# Side-chain changes in a minibinder against PqqD

The binder covers a patch of β-strands and adjoining loops on coenzyme PQQ synthesis protein D (PqqD) from Salinarimonas. This surface mixes hydrophobic side chains with polar groups and exposed backbone.

Target sequence: MTETARLVAASPSCVETAFGEGIVLLDLGDNTCFRLNAVSTIVWRALPQAGTGAVPVDDLVARVTDTFAVDEARCRADVERLVGLMAERGLVRVEETSTSAAEDAHAPAVAP

Starting binder, 69 residues: SKSRREVFREFIRRLDKIPGGKIIAIIRRRRGGKLKIIVEVDDPSPEARRLIEEYAREMQEAYERERRQ

A model of the two together, with the target as the first chain:
């Protein structure tokens, strides 16, 4: 029985900022910038804050289909392709059947 | 001194306000401790070009500073 749940988490090395109606990301690991299209922006915004958790691909698909009211099967294929490309570029990390490690995150609030 | 995050956000914010300073992609790669910055813009104004050059300098300095940390 090889049931895999694919979970997607934002890379902690990415910095986002607004640009026009969309988002530009900087990957601090290699200093590459990416301008996100509309679908990529929705996927990115659906991710938990880096280091706080991951979401199933099914949740990303639901967010996109809710936004564009499009056929779910086609949307799923596109979202899975997009997640793979983002993972290849280091913008997200994909985990399979993972136990959530994000529950351990007690990031201290540090204020100067 | 500005962090790479601050340099990046300020650059994008200023570029967003310049007509014709559209970003298609910005790609930077490290070469021997020096960043190589490749910016693809559709129609860069002289003002956008100046911002890109300033960004390259500030990002290189921040990168080197943070690498030492």
């Amino acid at each position: 029985m090889t049931e895999t749940a694919r979970l997607v988490a934002a890379s902690p090395s990415c910095v986002e900022t607004a640009f026009g109606e969309g988002i530009v990301l900087l990957d601090l690991g290699d200093n590459t910038c990416f301008r996100l299209n509309a679908v990529s922006t929705i996927v990115w915004r659906a991710l938990p804050q880096a280091g706080t958790g991951a979401v199933p691909v099914d949740d990303l698909v639901a967010r996109v289909t809710d936004t564009f009211a499009v056929d779910e099967a086609r949307c799923r294929a596109d979202v899975e392709r997009l997640v793979g490309l983002m993972a290849e570029r280091g913008l997200v990390r994909v985990e399979e059947t993972s136990t959530s490690a994000a529950e351990d995150a007690h990031a201290p609030a540090v204020a100067p | 001194s500005k962090s790479r995050r601050e340099v990046f956000r300020e650059f994008i914010r200023r570029l967003d306000k310049i007509p014709g300073g559209k970003i298609i992609a910005i790609i930077r790669r490290r070469r021997g401790g020096k960043l190589k910055i490749i910016v693809e813009v559709d129609d860069p104004s002289p003002e956008a070009r100046r911002l890109i050059e300033e960004y390259a300098r500030e990002m290189q300095e921040a990168y080197e500073r943070e690498r030492r940390q």

At the start, the binder's first helix lies across target V15, T17, F19 and V24 to L26, while its strands meet target N31 and C33. All structures and binding effects here are computed, and only experiments could confirm them. Each design is made from, and compared with, the best one so far, called the parent sequence.

## I12F/I23L

Binder I12, in the first helix, rests on target T17 and F19, while loop residue I23 grazes target F19 and R35. What happens with phenylalanine and leucine in their places?

Result: The design is predicted to bind more tightly and becomes the parent sequence. F12 keeps the old contacts and reaches target V24, whereas L23 makes no steady contact. The larger ring probably fills this hydrophobic patch better, though neither change is tested alone.

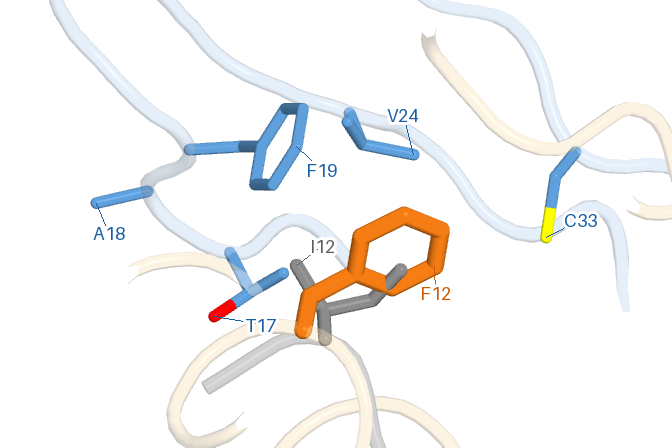
I12F beside target T17, F19 and V24, with the old side chain gray, the new one orange and target residues blue. Here and below, any dashes link polar atoms that lie close in one sampled model; the text counts only contacts that most of the models share.

## M59T

In the binder's second helix, M59 lies against target N31. How does threonine compare?

Result: Predicted binding is much weaker, and no reliable bound arrangement emerges. Short, β-branched threonine may lack the reach of methionine and suit the helix less well.

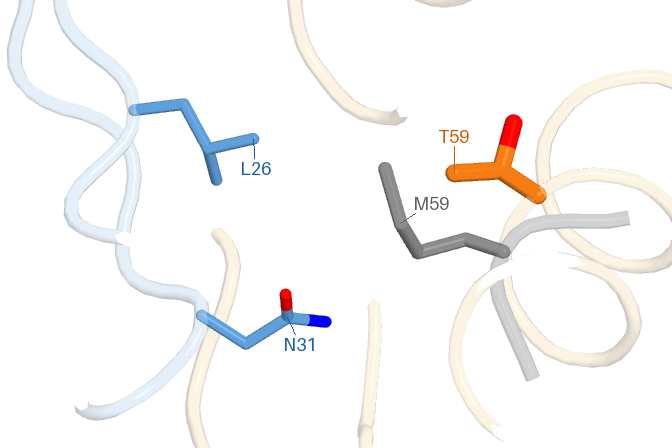
M59T overlaid on the parent's pose, near target L26 and N31.

## R28I

R28, in the binder's first strand, only brushes target D30, N31 and T32. What does isoleucine do here?

Result: It is predicted to diminish binding sharply, leaving the binder's placement uncertain. Isoleucine usually suits strands, and the faint original contacts do not explain so large a loss.

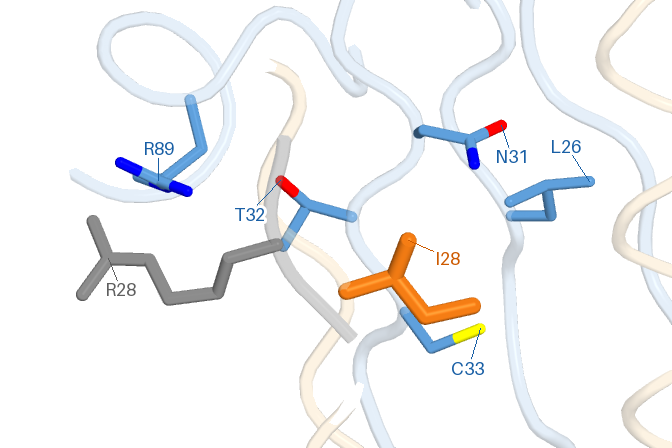
R28I overlaid on the parent's pose, near target N31, T32 and C33.

## R28M/Y63S

Binder R28 skims target D30 to T32, and Y63 in the second helix skims target N31. What follows from methionine at 28 and serine at 63?

Result: Together they are predicted to boost binding, and both are carried forward. M28 settles against target N31, and S63 hydrogen-bonds to it. Flexible methionine may fit where branched isoleucine cannot, but the gain could also come from the serine.

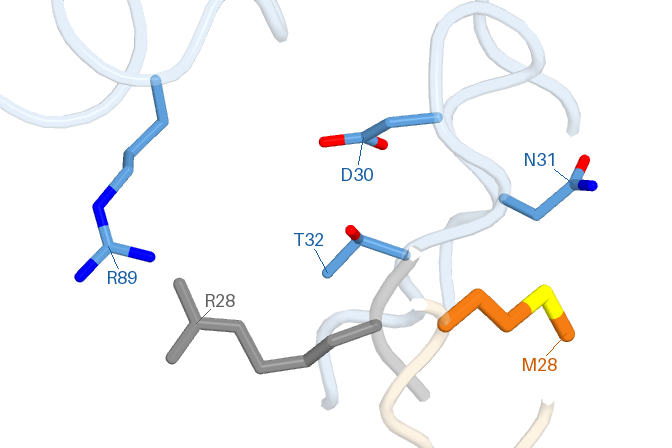
R28M with target D30, N31 and T32.

## D16R

D16, in the binder's first helix, contacts target F19 and hydrogen-bonds to the backbone of target G20. What is the effect of reversing its charge?

Result: The design is predicted to bind far more weakly, with no dependable model of the complex. Aspartate can accept a hydrogen bond from backbone, a role that long, positive arginine probably cannot fill.

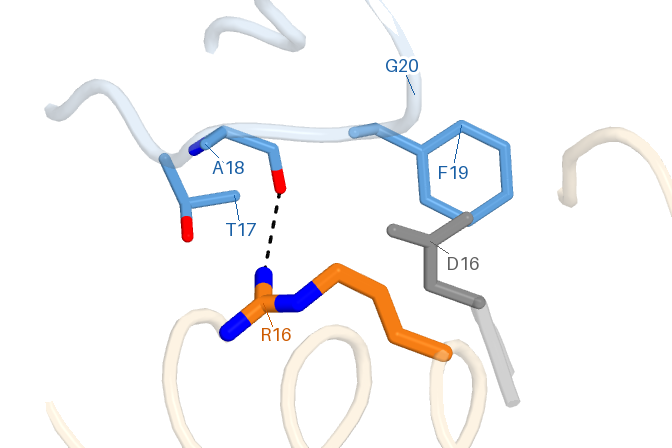
D16R beside target F19 and G20.

## R5M/F12S

On the binder's first helix, R5 touches target V15, and F12 covers target T17, F19, V24 and C33. How do methionine and serine fare?

Result: Much weaker binding is predicted, and the binder has no clear position. Small, polar serine would likely leave the hydrophobic patch uncovered, although R5M may contribute.

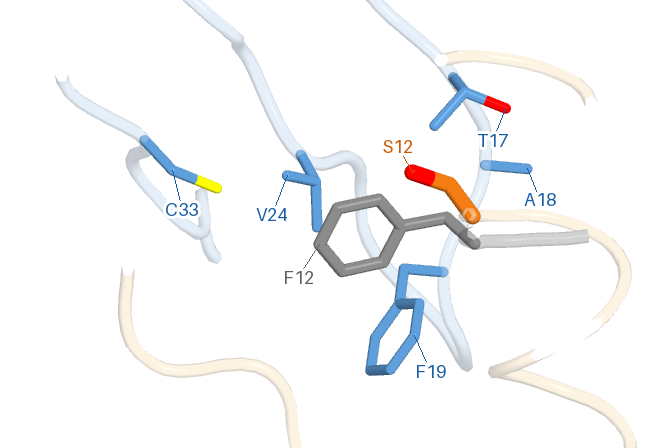
F12S facing target T17, F19, V24 and C33.

## F12Y/Y55M

Binder F12 sits on target T17, F19, V24 and C33, while Y55 in the second helix just reaches C33. What if they become tyrosine and methionine?

Result: The pair is predicted to diminish binding greatly. Y12 retains target T17, F19 and V24, but neither new residue holds C33. The added hydroxyl may be costly to bury, or losing Y55 may disturb the binder's own packing.

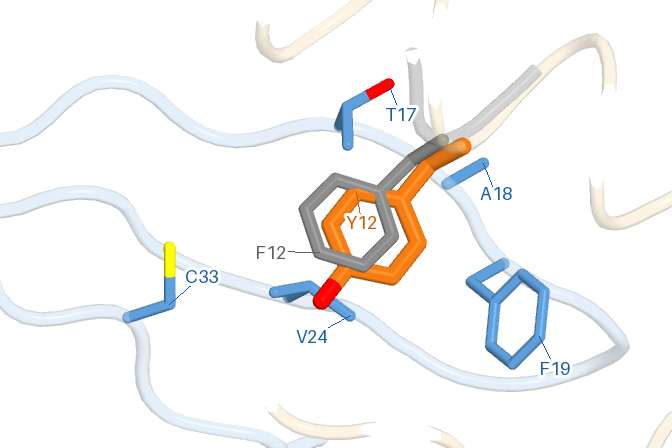
F12Y among target T17, F19, V24 and C33.

## F8V/Y55V

F8, in the binder's first helix, spans target V15 to T17, V24 to L26 and C33. Binder Y55 lightly touches target C33. What comes of valine at both positions?

Result: Binding is predicted to be far weaker, and no convincing complex forms in the model. Valine seems too small for the broad footprint of F8, though its effect cannot be separated from that of Y55V.

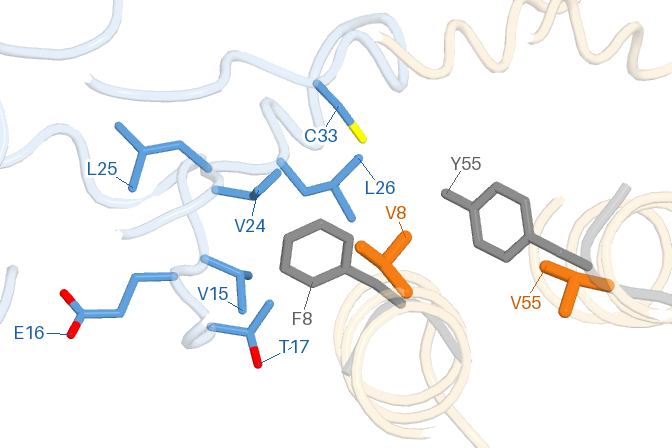
F8V/Y55V overlaid on the parent's pose, with target V15 to T17, V24 to L26 and C33.

## R4N

Early in the binder's first helix, R4 lies along target L28 and hydrogen-bonds to its backbone and to target N31. How does asparagine perform?

Result: This design is predicted to bind much more weakly. N4 keeps the bond to target N31 but loses L28, which binder R5 now touches instead. Binder R9 also loses target T17. The reach of arginine to the L28 backbone appears to matter.

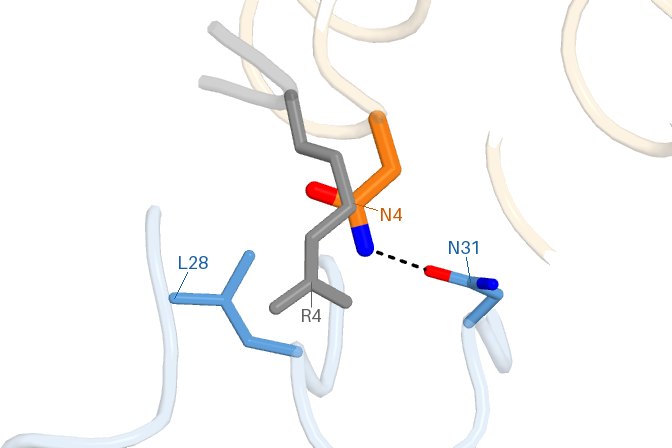
R4N next to target L28 and N31.

## R4V

Binder R4 offers target L28 nonpolar contact as well as hydrogen-bonding to it and to target N31. What does purely hydrophobic valine do?

Result: Valine is predicted to diminish binding severely, and the binding mode becomes unclear. Its short side chain cannot form hydrogen bonds, which plausibly accounts for the loss.

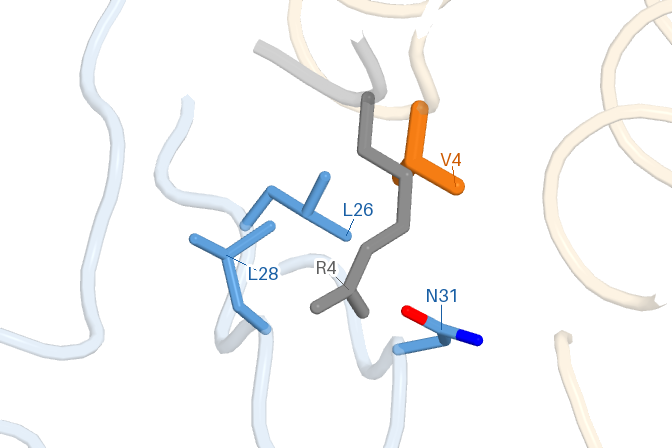
R4V near target L26, L28 and N31.

## R9N/F12M

In the first helix, binder R9 hydrogen-bonds to the backbone of target E16 and touches target T17. Binder F12 occupies the patch around target F19 and V24. How do asparagine and methionine compare?

Result: The prediction is for far weaker binding, without a trustworthy pose. Asparagine may fall short of the backbone, and methionine lacks a flat ring, so either could be responsible.

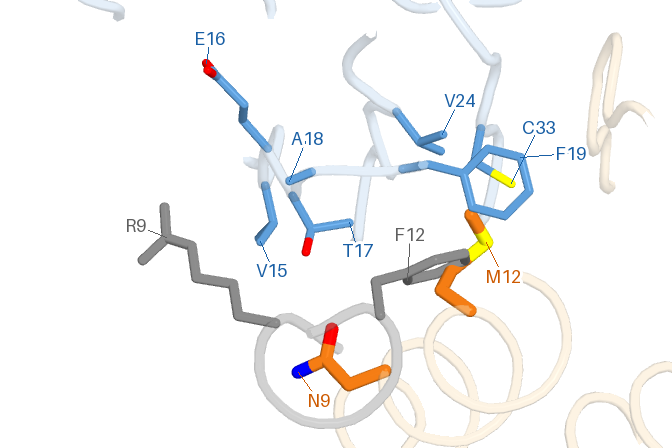
R9N/F12M with target E16, T17, F19 and V24.

## R4Q/D16T

Binder R4 and D16, at opposite ends of the first helix, hydrogen-bond to the target backbone at L28 and G20. What happens with neutral glutamine and threonine?

Result: The design is predicted to bind far more weakly and cannot be placed with confidence. Both replacements can form hydrogen bonds, but perhaps lack the geometry or charge these sites need.

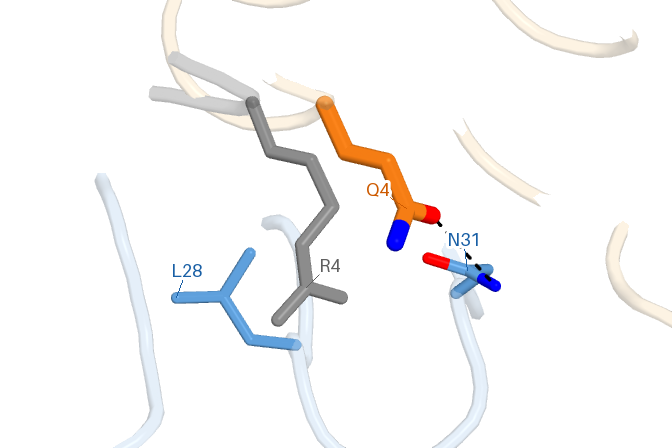
R4Q beside target L28 and N31.

## F12I/M28L

Binder F12 contacts target T17, F19, V24 and C33, and binder M28 leans on target N31. What if position 12 returns to isoleucine while 28 becomes leucine?

Result: These changes are predicted to diminish binding substantially, leaving no well-defined interface. Losing the ring may hurt, but the starting design has a modelled interface with I12, so branching at 28 may share the blame.

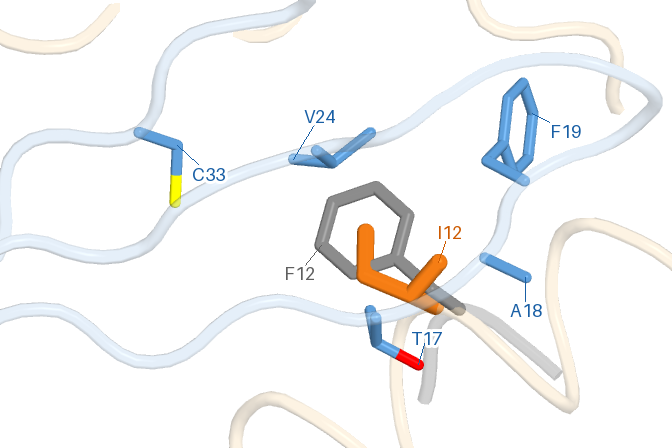
F12I against target T17, F19, V24 and C33.

## F12L/L23A

Binder F12 and loop residue L23 both touch target F19 in the parent sequence. How do leucine at 12 and alanine at 23 affect binding?

Result: Predicted binding falls steeply, and the binder's orientation is uncertain. Trimming both side chains probably removes too much hydrophobic cover around target F19.

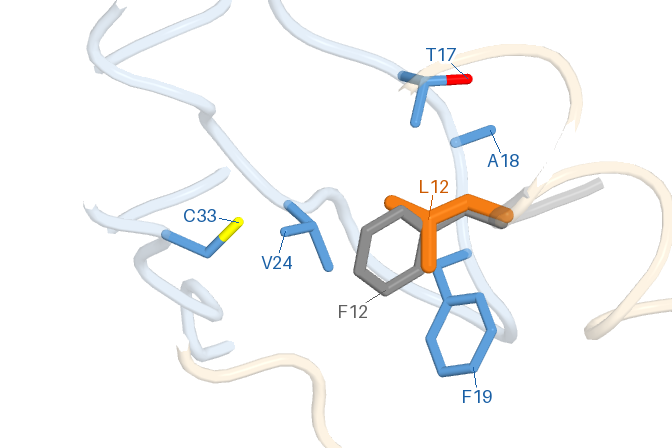
F12L with target T17, F19, V24 and C33.

## R30E

R30, in the binder's first strand, has no lasting contact with the target. What does switching to negative glutamate do?

Result: The change is predicted to boost binding and joins the parent sequence. E30 hydrogen-bonds to target N31, whose amide is a suitable donor for a carboxylate. That bond is a likely reason, perhaps helped by new contacts from binder R9, L23 and M28 to target V15, R35 and L26, respectively. Binder F8 loses target E16.

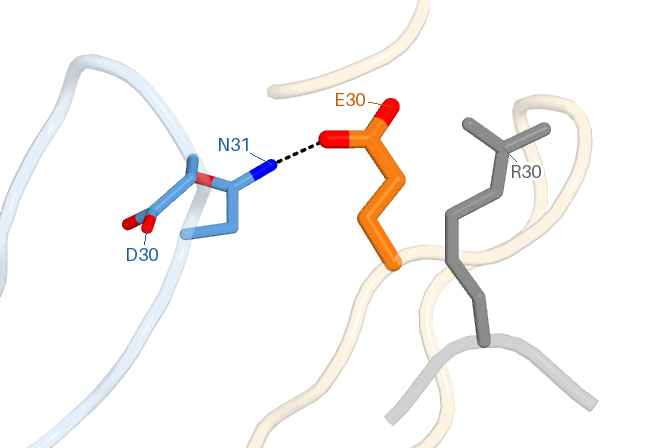
R30E near target D30 and N31, with the old binder overlaid on the new pose.

## R4I/S45T

Binder R4 engages target L28 and N31, while loop residue S45 has no regular partner on the target. What follows from isoleucine and threonine here?

Result: The binder is predicted to bind much more weakly, with no settled pose. Loss of the arginine's hydrogen bonds would fit the other changes at position 4, although S45T is not tested separately.

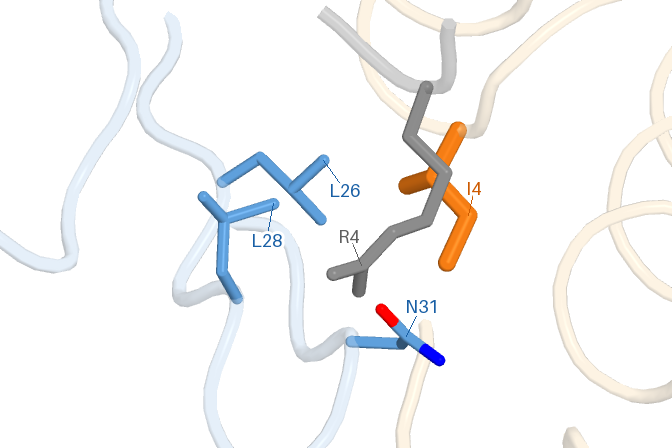
R4I beside target L26, L28 and N31.

## G21L

G21 sits in a binder loop and makes no consistent target contact. What happens when it gains a leucine side chain?

Result: Tighter binding is predicted, and the change is kept. L21 only grazes target F19, so contacts explain little. It may extend the hydrophobic cover or make the loop less flexible.

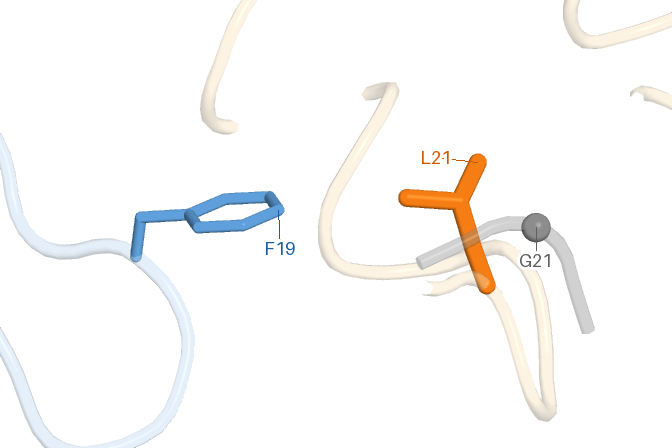
G21L near target F19.

## L15Y

L15, in the binder's first helix, rests against target F19. How does aromatic tyrosine fare beside that ring?

Result: It is predicted to diminish binding greatly. Y15 still touches target F19, and binder F8 regains target E16. However, binder L23 loses its packing and backbone hydrogen bond with target R35, and binder R9 loses target V15. The bulkier ring may displace the neighbouring loop.

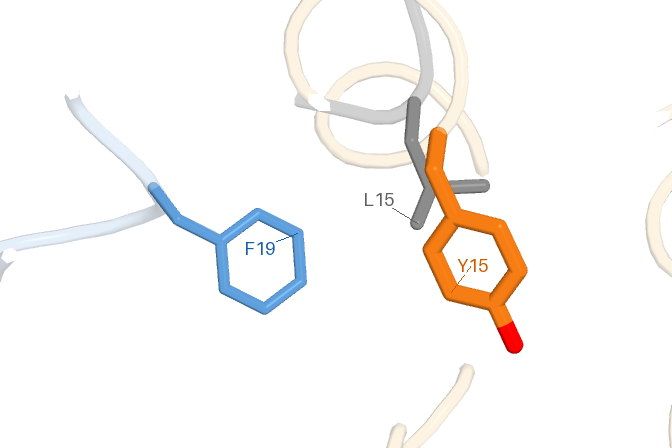
L15Y beside target F19.

## I12F/G21L/I23L/R28M/R30E/Y63S

The best design overall carries these changes. It is predicted to bind far more tightly than the starting binder, and its interface is modelled with confidence.

Final sequence: SKSRREVFREFFRRLDKIPGLKLIAIIMRERGGKLKIIVEVDDPSPEARRLIEEYAREMQEASERERRQ

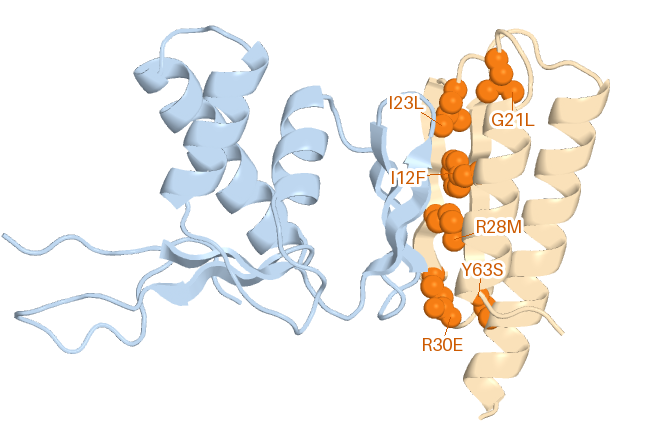
The whole final complex, with the target pale blue, the binder pale orange and side chains that differ from the start as orange spheres.

## What this target wants from a binder

The predictions favor a helix with phenylalanines at binder positions 8 and 12, covering the target's strands around V15, T17, F19 and V24. Binder L15 and L23 add aliphatic contact with target F19, with L21 at the fringe, and L23 also holds target R35.

Hydrogen bonds to the target's backbone frame this hydrophobic centre: binder R4 reaches L28, R9 reaches E16 and D16 reaches G20. Single changes support a long arginine at 4 and aspartate over arginine at 16. On the binder's first strand, the predictions favor glutamate at 30 for bonding to target N31. They also favor methionine at 28, introduced together with S63, which ends up against target L26 and C33.

Changes to avoid, judging by predicted binding, are shorter side chains at binder position 4, tyrosine at 15, arginine at 16, isoleucine at 28 and threonine at 59. Every design that replaces F8 or F12 is also predicted to bind far more weakly, although each carries a second change.